The starting design was an antibody Fv modelled against translation initiation factor 1A from Thermoprotei, where it sat mainly on a helical stretch near the target's C-terminus. Every structure and every effect on binding described here was computed by a prediction model, and none was measured.

The target: MSKKEEGSRNEFPRPDESSVVCVVEKILGGDHFIAKCSDGKKRLTRIPGRLRRKMWIKERDVVLVAPWDMQSDTKADLLYKYSNNEVRKLVQEKLIPPELLEGA

The starting design: VH: QVQLVQSGAEVKKPGASVKVSCKASGYTFTSYVIHWVRQAPGQGLEWMGWINPYNGNTNYAQKVQGRVTMTADTSTSTAYMDLRSLRSDDTAVYYCARLDVDYGIDVWGQGTTVTVSS VL: DIVMTQTPLSLSVTPGQPASISCKSSQSVLLRNIFDYLYWYLQKPGQPPQLLIYEASNRFSGVPDRFSGSGSGTDFTLKISRVEAEDVGIYYCMQNLRDPVTFGQGTKVEIK

Co-folded model of the target and the binder:
């Protein structure tokens, strides 16, 4: 990892090879939701038990998810929920297209 | 001090290429997108594209798509814009500019004049 | 493409008097009803552009408080409460919500 990354003011997770940014499309109950992702795929996304008490997920929230190793196009685990200010920065950094946020 | 210093003026004939450099200092080069913007004599500002030095991703304006290549050398903290098949209407001052996630495009290079004439 | 339209394209202002510049975008530059991706720049003669106002209404560091920005969505205004000689140049609005990044035509401000 480049030392140049330490110049960032707000440390929040960014997407990488194993994670993708999505918008919550539909809450299903039972700790699951449908995510519309920046790679064009929709995924049934699980809220892991360790996060349920820490995060309130609602429609139109912007989230980071980890696609599963198997069924990676259709299944994922929730990793992080972005604040509005963090979403603004993701758009500025060209890490998500603004069209993702409007289509959700 | 955050600074972008560009290479010097160029005079070219139609059909040639030009490569403008943009040396960054005073900040973490790979953490900021670099935009290229040009300005023909007496005209407004025209966006040419951007490069993300972290991953090398680019996006180019349609008017120059196919003729431009933007690159970044992270070992020297230098961005480059290579414009090929030059035409007289490419005569302009070419700027590099840094995008800060809080402030937008906040720091500009001094500009590089490229003159294309036969 | 989002077209940015500035009016007027030229102003001649008596020193100490106010100036006002309008910028209208063909599409909203407001993200999620919170953040306007609208920026104002001044390009003084022979210089690169310099940032004045970010996100429609916030003055950049070192910008005098006689400069103010307002508006949201598609309609934006830059005001200079008292124009000084050092304010001469061309003012541009810019959006960077969507590629291609686009600028207004520019408004030239001169002293009469």
């Amino acid at each position: 990892m480049s030392k140049k990354e330490e110049g960032s003011r707000n440390e929040f997770p960014r997407p990488d090879e194993s994670s993708v940014v999505c918008v919550v499309e539909k809450i299903l109950g039972g700790d699951h939701f449908i995510a519309k992702c920046s790679d064009g795929k929709k995924r049934l996304t699980r809220i892991p038990g360790r996060l349920r008490r820490k995060m309130w997920i609602k429609e139109r929230d912007v989230v980071l998810v980890a696609p599963w190793d198997m069924q990676s196009d259709t299944k994922a685990d929730l990793l992080y929920k972005y604040s509005n200010n963090e979403v603004r920065k993701l758009v500025q950094e060209k890490l998500i297209p603004p069209e993702l946020l409007e289509g959700a | 001090q955050v600074q972008l210093v560009q290479s010097g003026a160029e005079v070219k004939k139609p059909g040639a290429s030009v490569k403008v450099s943009c040396k960054a200092s005073g900040y973490t080069f790979t953490s900021y997108v670099i935009h290229w913007v040009r300005q023909a004599p007496g005209q407004g500002l025209e966006w040419m594209g951007w490069i993300n030095p972290y991953n090398g991703n680019t996006n180019y304006a349609q008017k120059v798509q196919g003729r431009v290549t933007m690159t970044a050398d992270t070992s020297t903290s230098t961005a480059y814009m290579d414009l090929r098949s030059l035409r007289s209407d490419d005569t302009a001052v070419y700027y590099c500019a840094r995008l800060d996630v809080d402030y937008g495009i906040d720091v500009w290079g001094q500009g590089t004049t490229v003159t294309v004439s036969s | 493409d989002i077209v940015m339209t500035q009016t007027p394209l030229s102003l001649s202002v008596t020193p100490g008097q106010p100036a006002s510049i309008s910028c209208k975008s063909s599409q909203s530059v407001l993200l999620r009803n919170i953040f306007d991706y609208l920026y104002w720049y001044l390009q003084k003669p022979g210089q690169p552009p310099q940032l004045l106002i970010y996100e429609a209404s916030n003055r950049f560091s070192g910008v005098p408080d006689r400069f103010s920005g307002s508006g949201s969505g598609t309609d934006f205004t830059l005001k200079i409460s008292r124009v000084e000689a050092e304010d001469v140049g061309i003012y541009y609005c810019m959006q960077n919500l969507r590629d291609p990044v686009t600028f207004g035509q520019g408004t030239k401000v001169e002293i009469k």

Binder residues carry H: or L: for the heavy or light chain, target residues have no prefix, and numbering is sequential along each chain.

In the middle of the site, H:Asp102 formed salt bridges with Arg88 and Lys89, L:Glu55 also paired with Arg88, and residues from both chains surrounded Gln92. CDR-L1 lay across Asn84, Asn85 and Val91 and reached over to Arg60. CDR-L3 covered Pro98 and its acidic neighbours, while H:Trp50 and L:Asp99 met Lys94. This was our first working design.

## Mutant 1: L:Leu97→Glu

We began in CDR-L3, where L:Leu97 rested against Pro98. With glutamate there, the mutant came out far behind in the prediction. It could not be placed reliably on the target, so there were no new contacts to read. Pressing a charge against a nonpolar proline ring was probably costly.

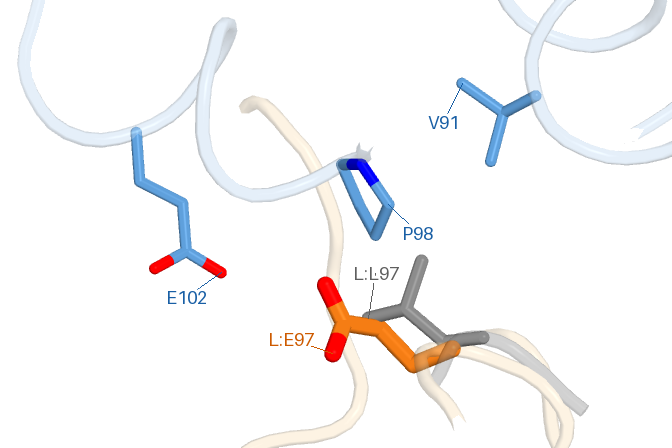
L:Leu97→Glu, with the old side chain in gray, the new one in orange, and the target's Val91, Pro98 and Glu102 in blue. Each close-up shows one of several predicted models, with close polar atoms joined by dashes; some don't hold up in repeat predictions, and the text doesn't count them.

## Mutant 2: H:Val101→Pro

In CDR-H3, H:Val101 touched Lys89, Gln92 and Glu93, and its backbone hydrogen-bonded to Arg88. Proline came out ahead in the prediction and entered the working design. It kept the backbone bond and the packing against Lys89 and Glu93, while H:Asn52 gained a hydrogen bond to the Glu93 backbone. A compact residue without valine's branching may have let the loop settle better against the helix.

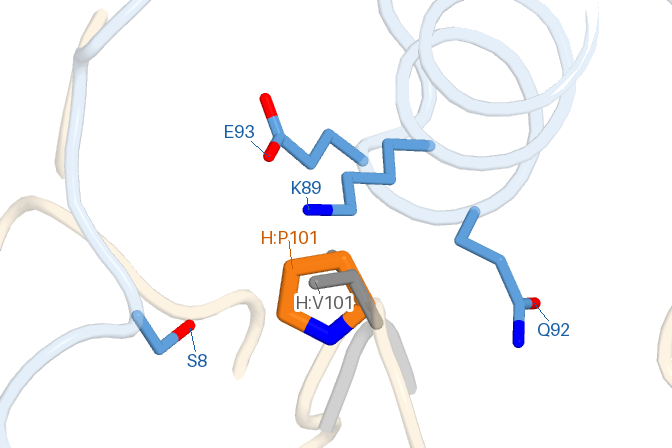
H:Val101→Pro beside the target's Ser8, Lys89, Gln92 and Glu93.

## Mutant 3: L:Leu31→Asp

L:Leu31, in CDR-L1, lay against Leu101, one leucine on another. Aspartate put the mutant far behind in the prediction, and no dependable binding arrangement emerged. A carboxylate gives up water reluctantly, and this greasy patch presumably offered nothing in exchange.

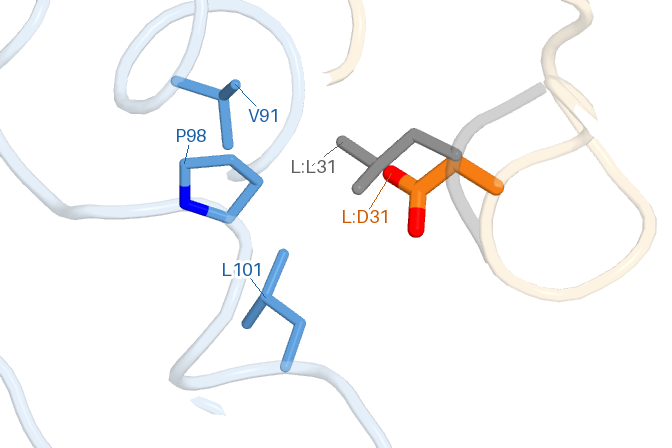
L:Leu31→Asp with the target's Val91, Pro98 and Leu101.

## Mutant 4: H:Arg98→Tyr + H:Gly104→Ile

Both positions belonged to CDR-H3, where H:Arg98 had no consistent target partner and H:Gly104 only grazed Gln92. The pair came out behind in the prediction. Neither new side chain engaged the target, and although L:Asn96 gained a hydrogen bond to Lys94, H:Pro101 lost its hold on Arg88, Lys89 and Glu93. One or both substitutions may have displaced the loop.

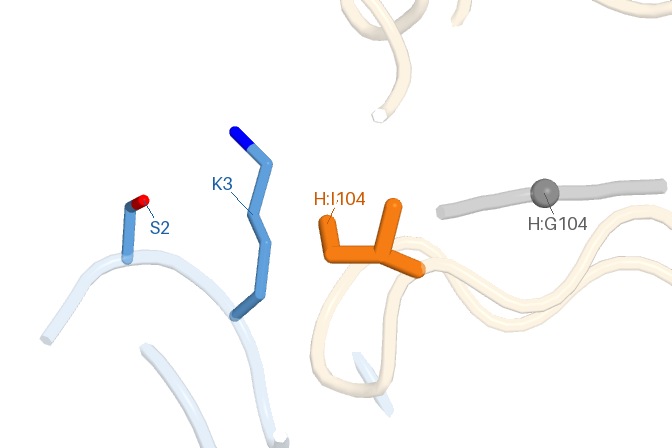
H:Gly104→Ile near the target's Ser2 and Lys3, with the old binder laid onto the new pose.

## Mutant 5: L:Arg32→His + L:Ile34→Arg

Back in CDR-L1, L:Arg32 touched Leu101 and hydrogen-bonded to the backbone of Arg60, despite their like charges. L:Ile34 leaned on Asn84. In the prediction, this mutant fell behind. Histidine kept the Leu101 contact but lost the bond, the new arginine only brushed Asn84, and H:Ser31 picked up a contact with Arg9. Either local loss could have outweighed the relief of charge repulsion.

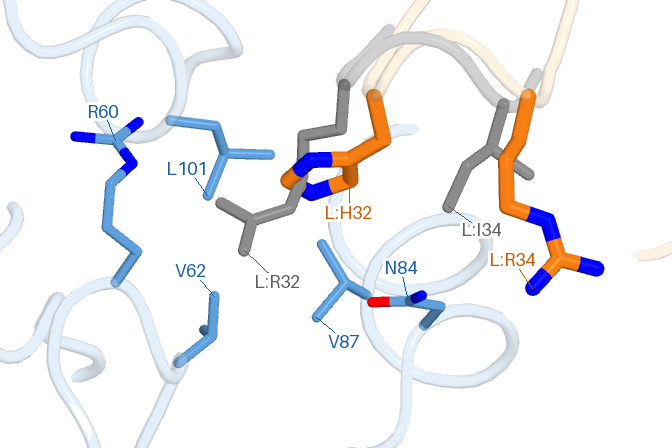
L:Arg32→His + L:Ile34→Arg among the target's Arg60, Val62, Asn84, Val87 and Leu101.

## Mutant 6: H:Asp100→Thr

H:Asp100, in CDR-H3, made only glancing contact with Gln92. Threonine came out behind in the prediction. It touched Gln92 just as lightly, so the contacts did not explain the result.

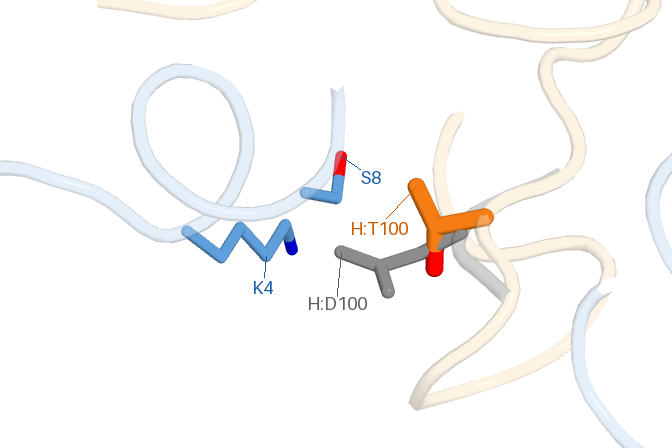
H:Asp100→Thr with the target's Lys4 and Ser8.

## Mutant 7: H:Asp100→Ser + L:Arg32→Gly

Here the aspartate at the fringe of Gln92 changed together with the arginine that reached Arg60 and Leu101. The prediction placed the combination behind the working design. Serine still skimmed Gln92, but glycine made no lasting contact. Losing the arginine's reach was a plausible cause, although the two effects could not be separated.

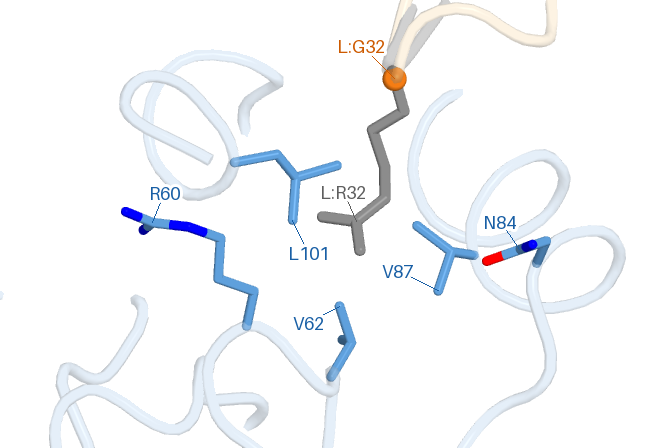
L:Arg32→Gly with the target's Arg60, Val62, Asn84, Val87 and Leu101.

## Mutant 8: L:Tyr39→Pro + L:Leu97→Ala

L:Tyr39, at the end of CDR-L1, hydrogen-bonded to Gln92, and L:Leu97 covered Pro98. This mutant came out far behind in the prediction, with no trustworthy placement on the target. Proline could have distorted the backbone as well as removing the bond, and alanine may have been too short to cover Pro98.

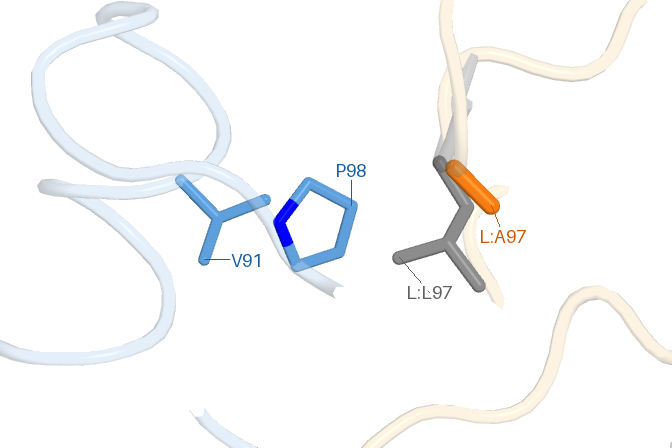
L:Leu97→Ala beside the target's Val91 and Pro98.

## Mutant 9: L:Asp99→Thr

In CDR-L3, L:Asp99 formed a salt bridge with Lys94. Substituting threonine left the mutant behind in the prediction. The new residue found no stable partner, and Lys94 hydrogen-bonded to L:Asn96 instead. That neutral bond apparently did not make up for the charge pair.

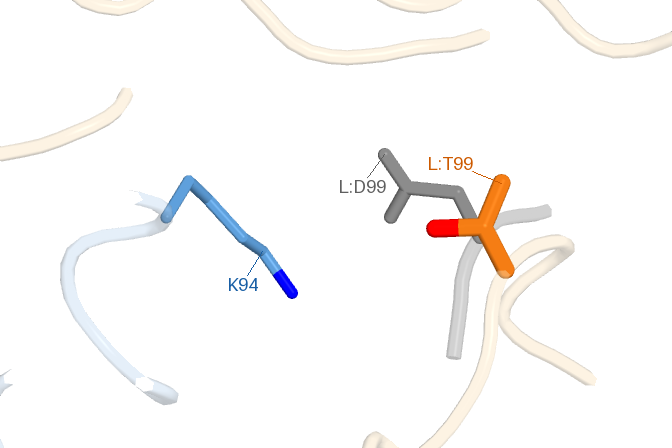
L:Asp99→Thr and the target's Lys94.

## Mutant 10: H:Tyr32→His

Over in CDR-H1, H:Tyr32 scarcely reached Ser8. Histidine came out about level in the prediction, and the working design kept tyrosine. The histidine made no persistent contact, but there had probably been little to lose at this stage.

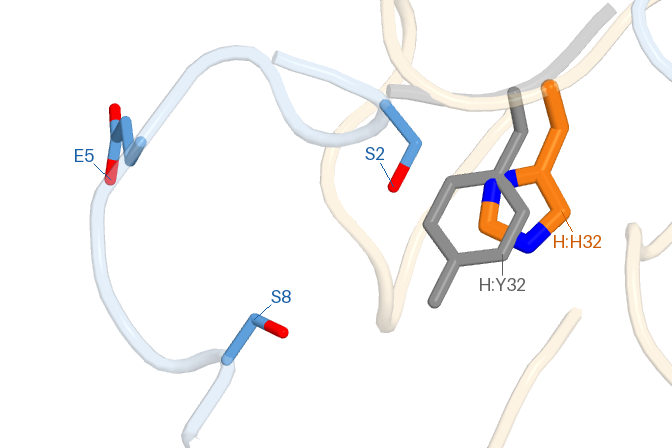
H:Tyr32→His with the target's Ser2, Glu5 and Ser8.

## Mutant 11: L:Leu97→Met

This substitution exchanged the leucine on Pro98 for another nonpolar residue. Methionine finished behind in the prediction. It only grazed Pro98 and Glu102, which suggested that shape mattered along with hydrophobicity: branched leucine seemed to fit the proline better than a longer, flexible chain did.

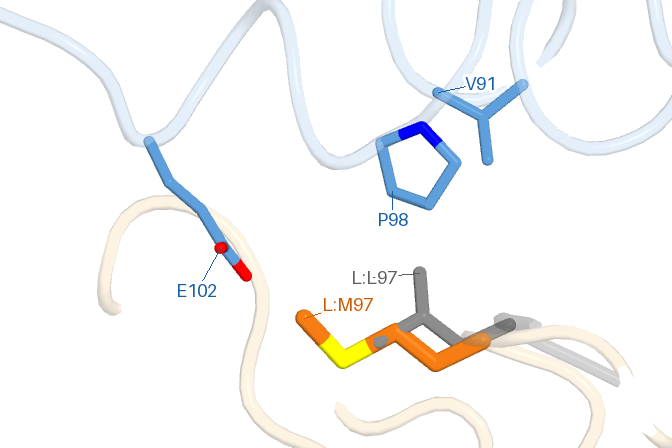
L:Leu97→Met near the target's Val91, Pro98 and Glu102.

## Mutant 12: H:Asn52→Ser + H:Pro101→Ala

H:Asn52, in CDR-H2, bonded to the Glu93 backbone, while H:Pro101 contacted Arg88, Lys89 and Glu93. The prediction was roughly a tie, so neither substitution was carried forward. Serine lost the bond, alanine preserved the proline's contacts, and H:Ser31 gained packing and a backbone hydrogen bond with Arg9. A small residue may have sufficed at H:101, or gains and losses may have cancelled.

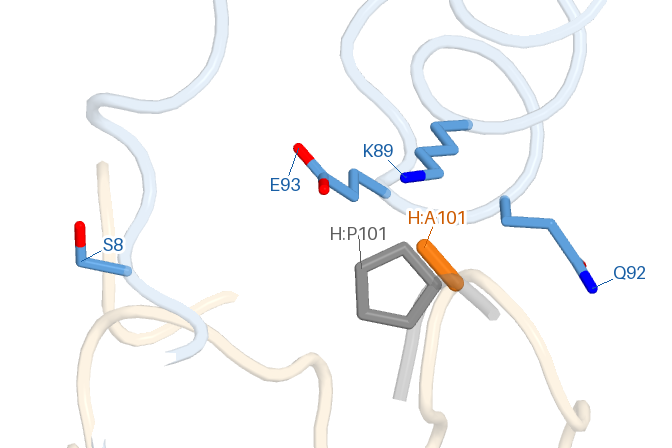
H:Pro101→Ala beside the target's Ser8, Lys89, Gln92 and Glu93.

## Mutant 13: L:Tyr37→Phe

L:Tyr37, in CDR-L1, lay against Val91 and Gln92 and hydrogen-bonded to the Arg88 backbone. Without its hydroxyl, the mutant came out ahead in the prediction and became the working design. Phenylalanine gave up the bond but packed against Arg88 as well as Val91 and Gln92, and H:Ser31 gained contact with Arg9. Perhaps the ring sat more comfortably on the helix with no polar group to accommodate.

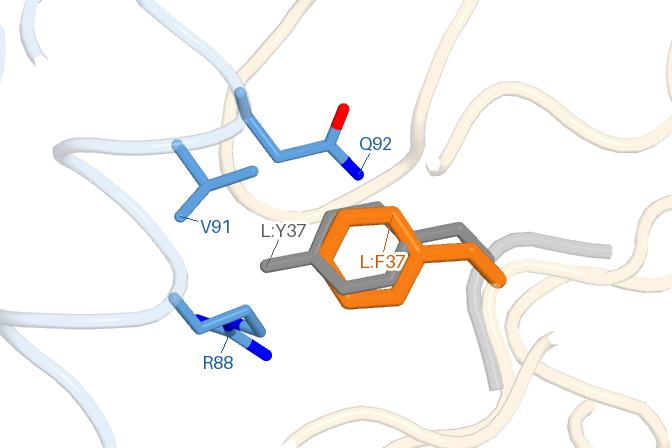
L:Tyr37→Phe with the target's Arg88, Val91 and Gln92.

## Mutant 14: H:Leu99→Gln + L:Arg98→Tyr

H:Leu99, in CDR-H3, rested on Gln92, and L:Arg98, in CDR-L3, formed salt bridges with Glu99 and Glu102. Together the substitutions moved ahead in the prediction, and both joined the working design. Glutamine hydrogen-bonded to the Gln92 backbone, while tyrosine lay across Pro98 and Glu99 and bonded to Glu102. These contacts may have been worth more than the salt bridges, but neither substitution was tested alone.

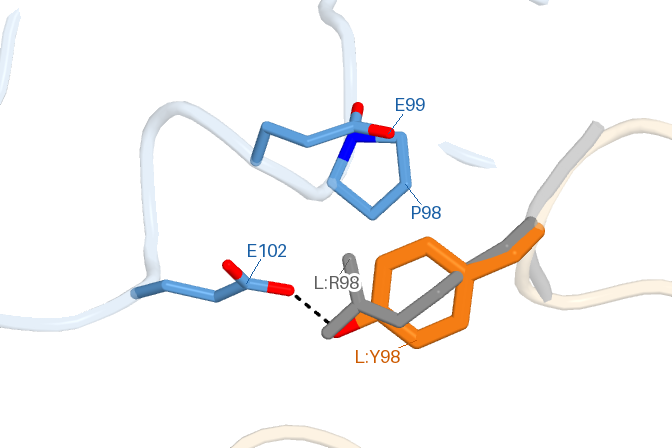
L:Arg98→Tyr against the target's Pro98, Glu99 and Glu102.

## Mutant 15: H:Tyr32→Phe + H:Gln99→Tyr

By now H:Tyr32 touched Gly7 and hydrogen-bonded to its backbone, and H:Gln99 held the Gln92 backbone. Changing both sent the mutant far behind in the prediction. Phenylalanine only brushed Glu6 and Gly7, and H:Tyr27 and H:Thr28 lost their contacts with Glu6. Gln92 stayed engaged, packing against the new tyrosine and bonding to both it and the H:Pro101 backbone. The likely cost was a loosened hold on the target's N-terminal loop, whether from the missing hydroxyl, the added bulk or both.

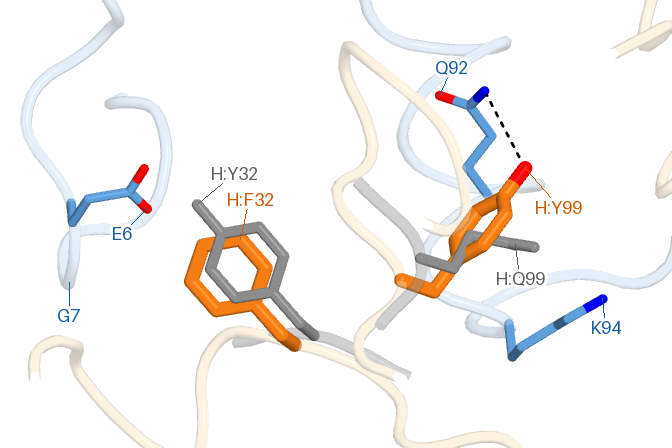
H:Tyr32→Phe + H:Gln99→Tyr with the target's Glu6, Gly7, Gln92 and Lys94.

## Mutant 16: H:Asn52→Ile

A nonpolar side chain replaced the asparagine that bonded to the Glu93 backbone. The mutant came out about even in the prediction and was not kept. Isoleucine leaned on Lys94, H:Gln99 gained a hydrogen bond to Gln92, and L:Arg32 met Val87. Meanwhile Glu6 lost its contacts with H:Tyr27, H:Thr28 and H:Arg98, so the changes may simply have balanced.

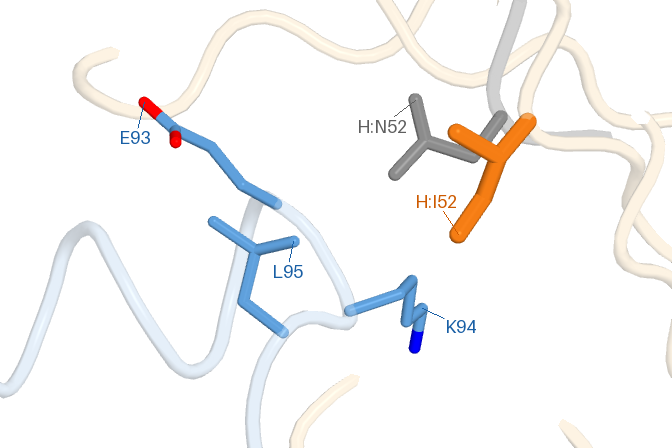
H:Asn52→Ile beside the target's Glu93, Lys94 and Leu95.

## The resulting design

The best design overall was mutant 14, carrying H:Leu99→Gln + H:Val101→Pro + L:Tyr37→Phe + L:Arg98→Tyr. It came out far ahead of the start in the prediction, with a confidently modelled interface.

Its sequence: VH: QVQLVQSGAEVKKPGASVKVSCKASGYTFTSYVIHWVRQAPGQGLEWMGWINPYNGNTNYAQKVQGRVTMTADTSTSTAYMDLRSLRSDDTAVYYCARQDPDYGIDVWGQGTTVTVSS VL: DIVMTQTPLSLSVTPGQPASISCKSSQSVLLRNIFDFLYWYLQKPGQPPQLLIYEASNRFSGVPDRFSGSGSGTDFTLKISRVEAEDVGIYYCMQNLYDPVTFGQGTKVEIK

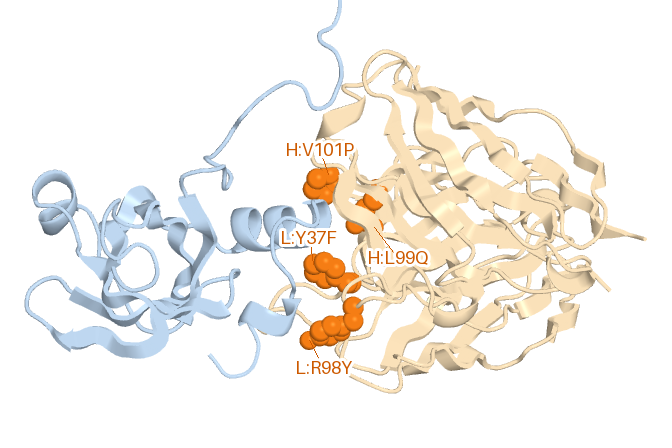
The whole final complex, with the target in pale blue, the binder in pale orange, and side chains that differ from the start as orange spheres.

So what did this target want from a binder? On the nonpolar patch around Pro98 and Leu101, the predictions favored leucines at L:31 and L:97. Along the neighbouring helix, they favored phenylalanine at L:37 and a compact residue such as proline at H:101, with its backbone available to Arg88. Glutamine at H:99 and tyrosine at L:98 were favored as a pair.

Acidic side chains met the target's positive charges. L:Asp99 paired with Lys94, and H:Asp102 and L:Glu55, though never varied, between them held Arg88 and Lys89. At the edges, the best design kept L:Arg32 on the Arg60 backbone and CDR-H1, including H:Tyr32, against Glu6 and Gly7. Position H:52 appeared more forgiving.

Above all, the predictions argued against putting acids in place of the two leucines. They also disfavored methionine at L:97, threonine for H:Asp100 or L:Asp99, and the paired changes that brought bulky residues into CDR-H3, removed L:Arg32 or put proline at L:39. What they favored was a close nonpolar fit on the helices, bordered by matched charges and hydrogen bonds to the target's backbone.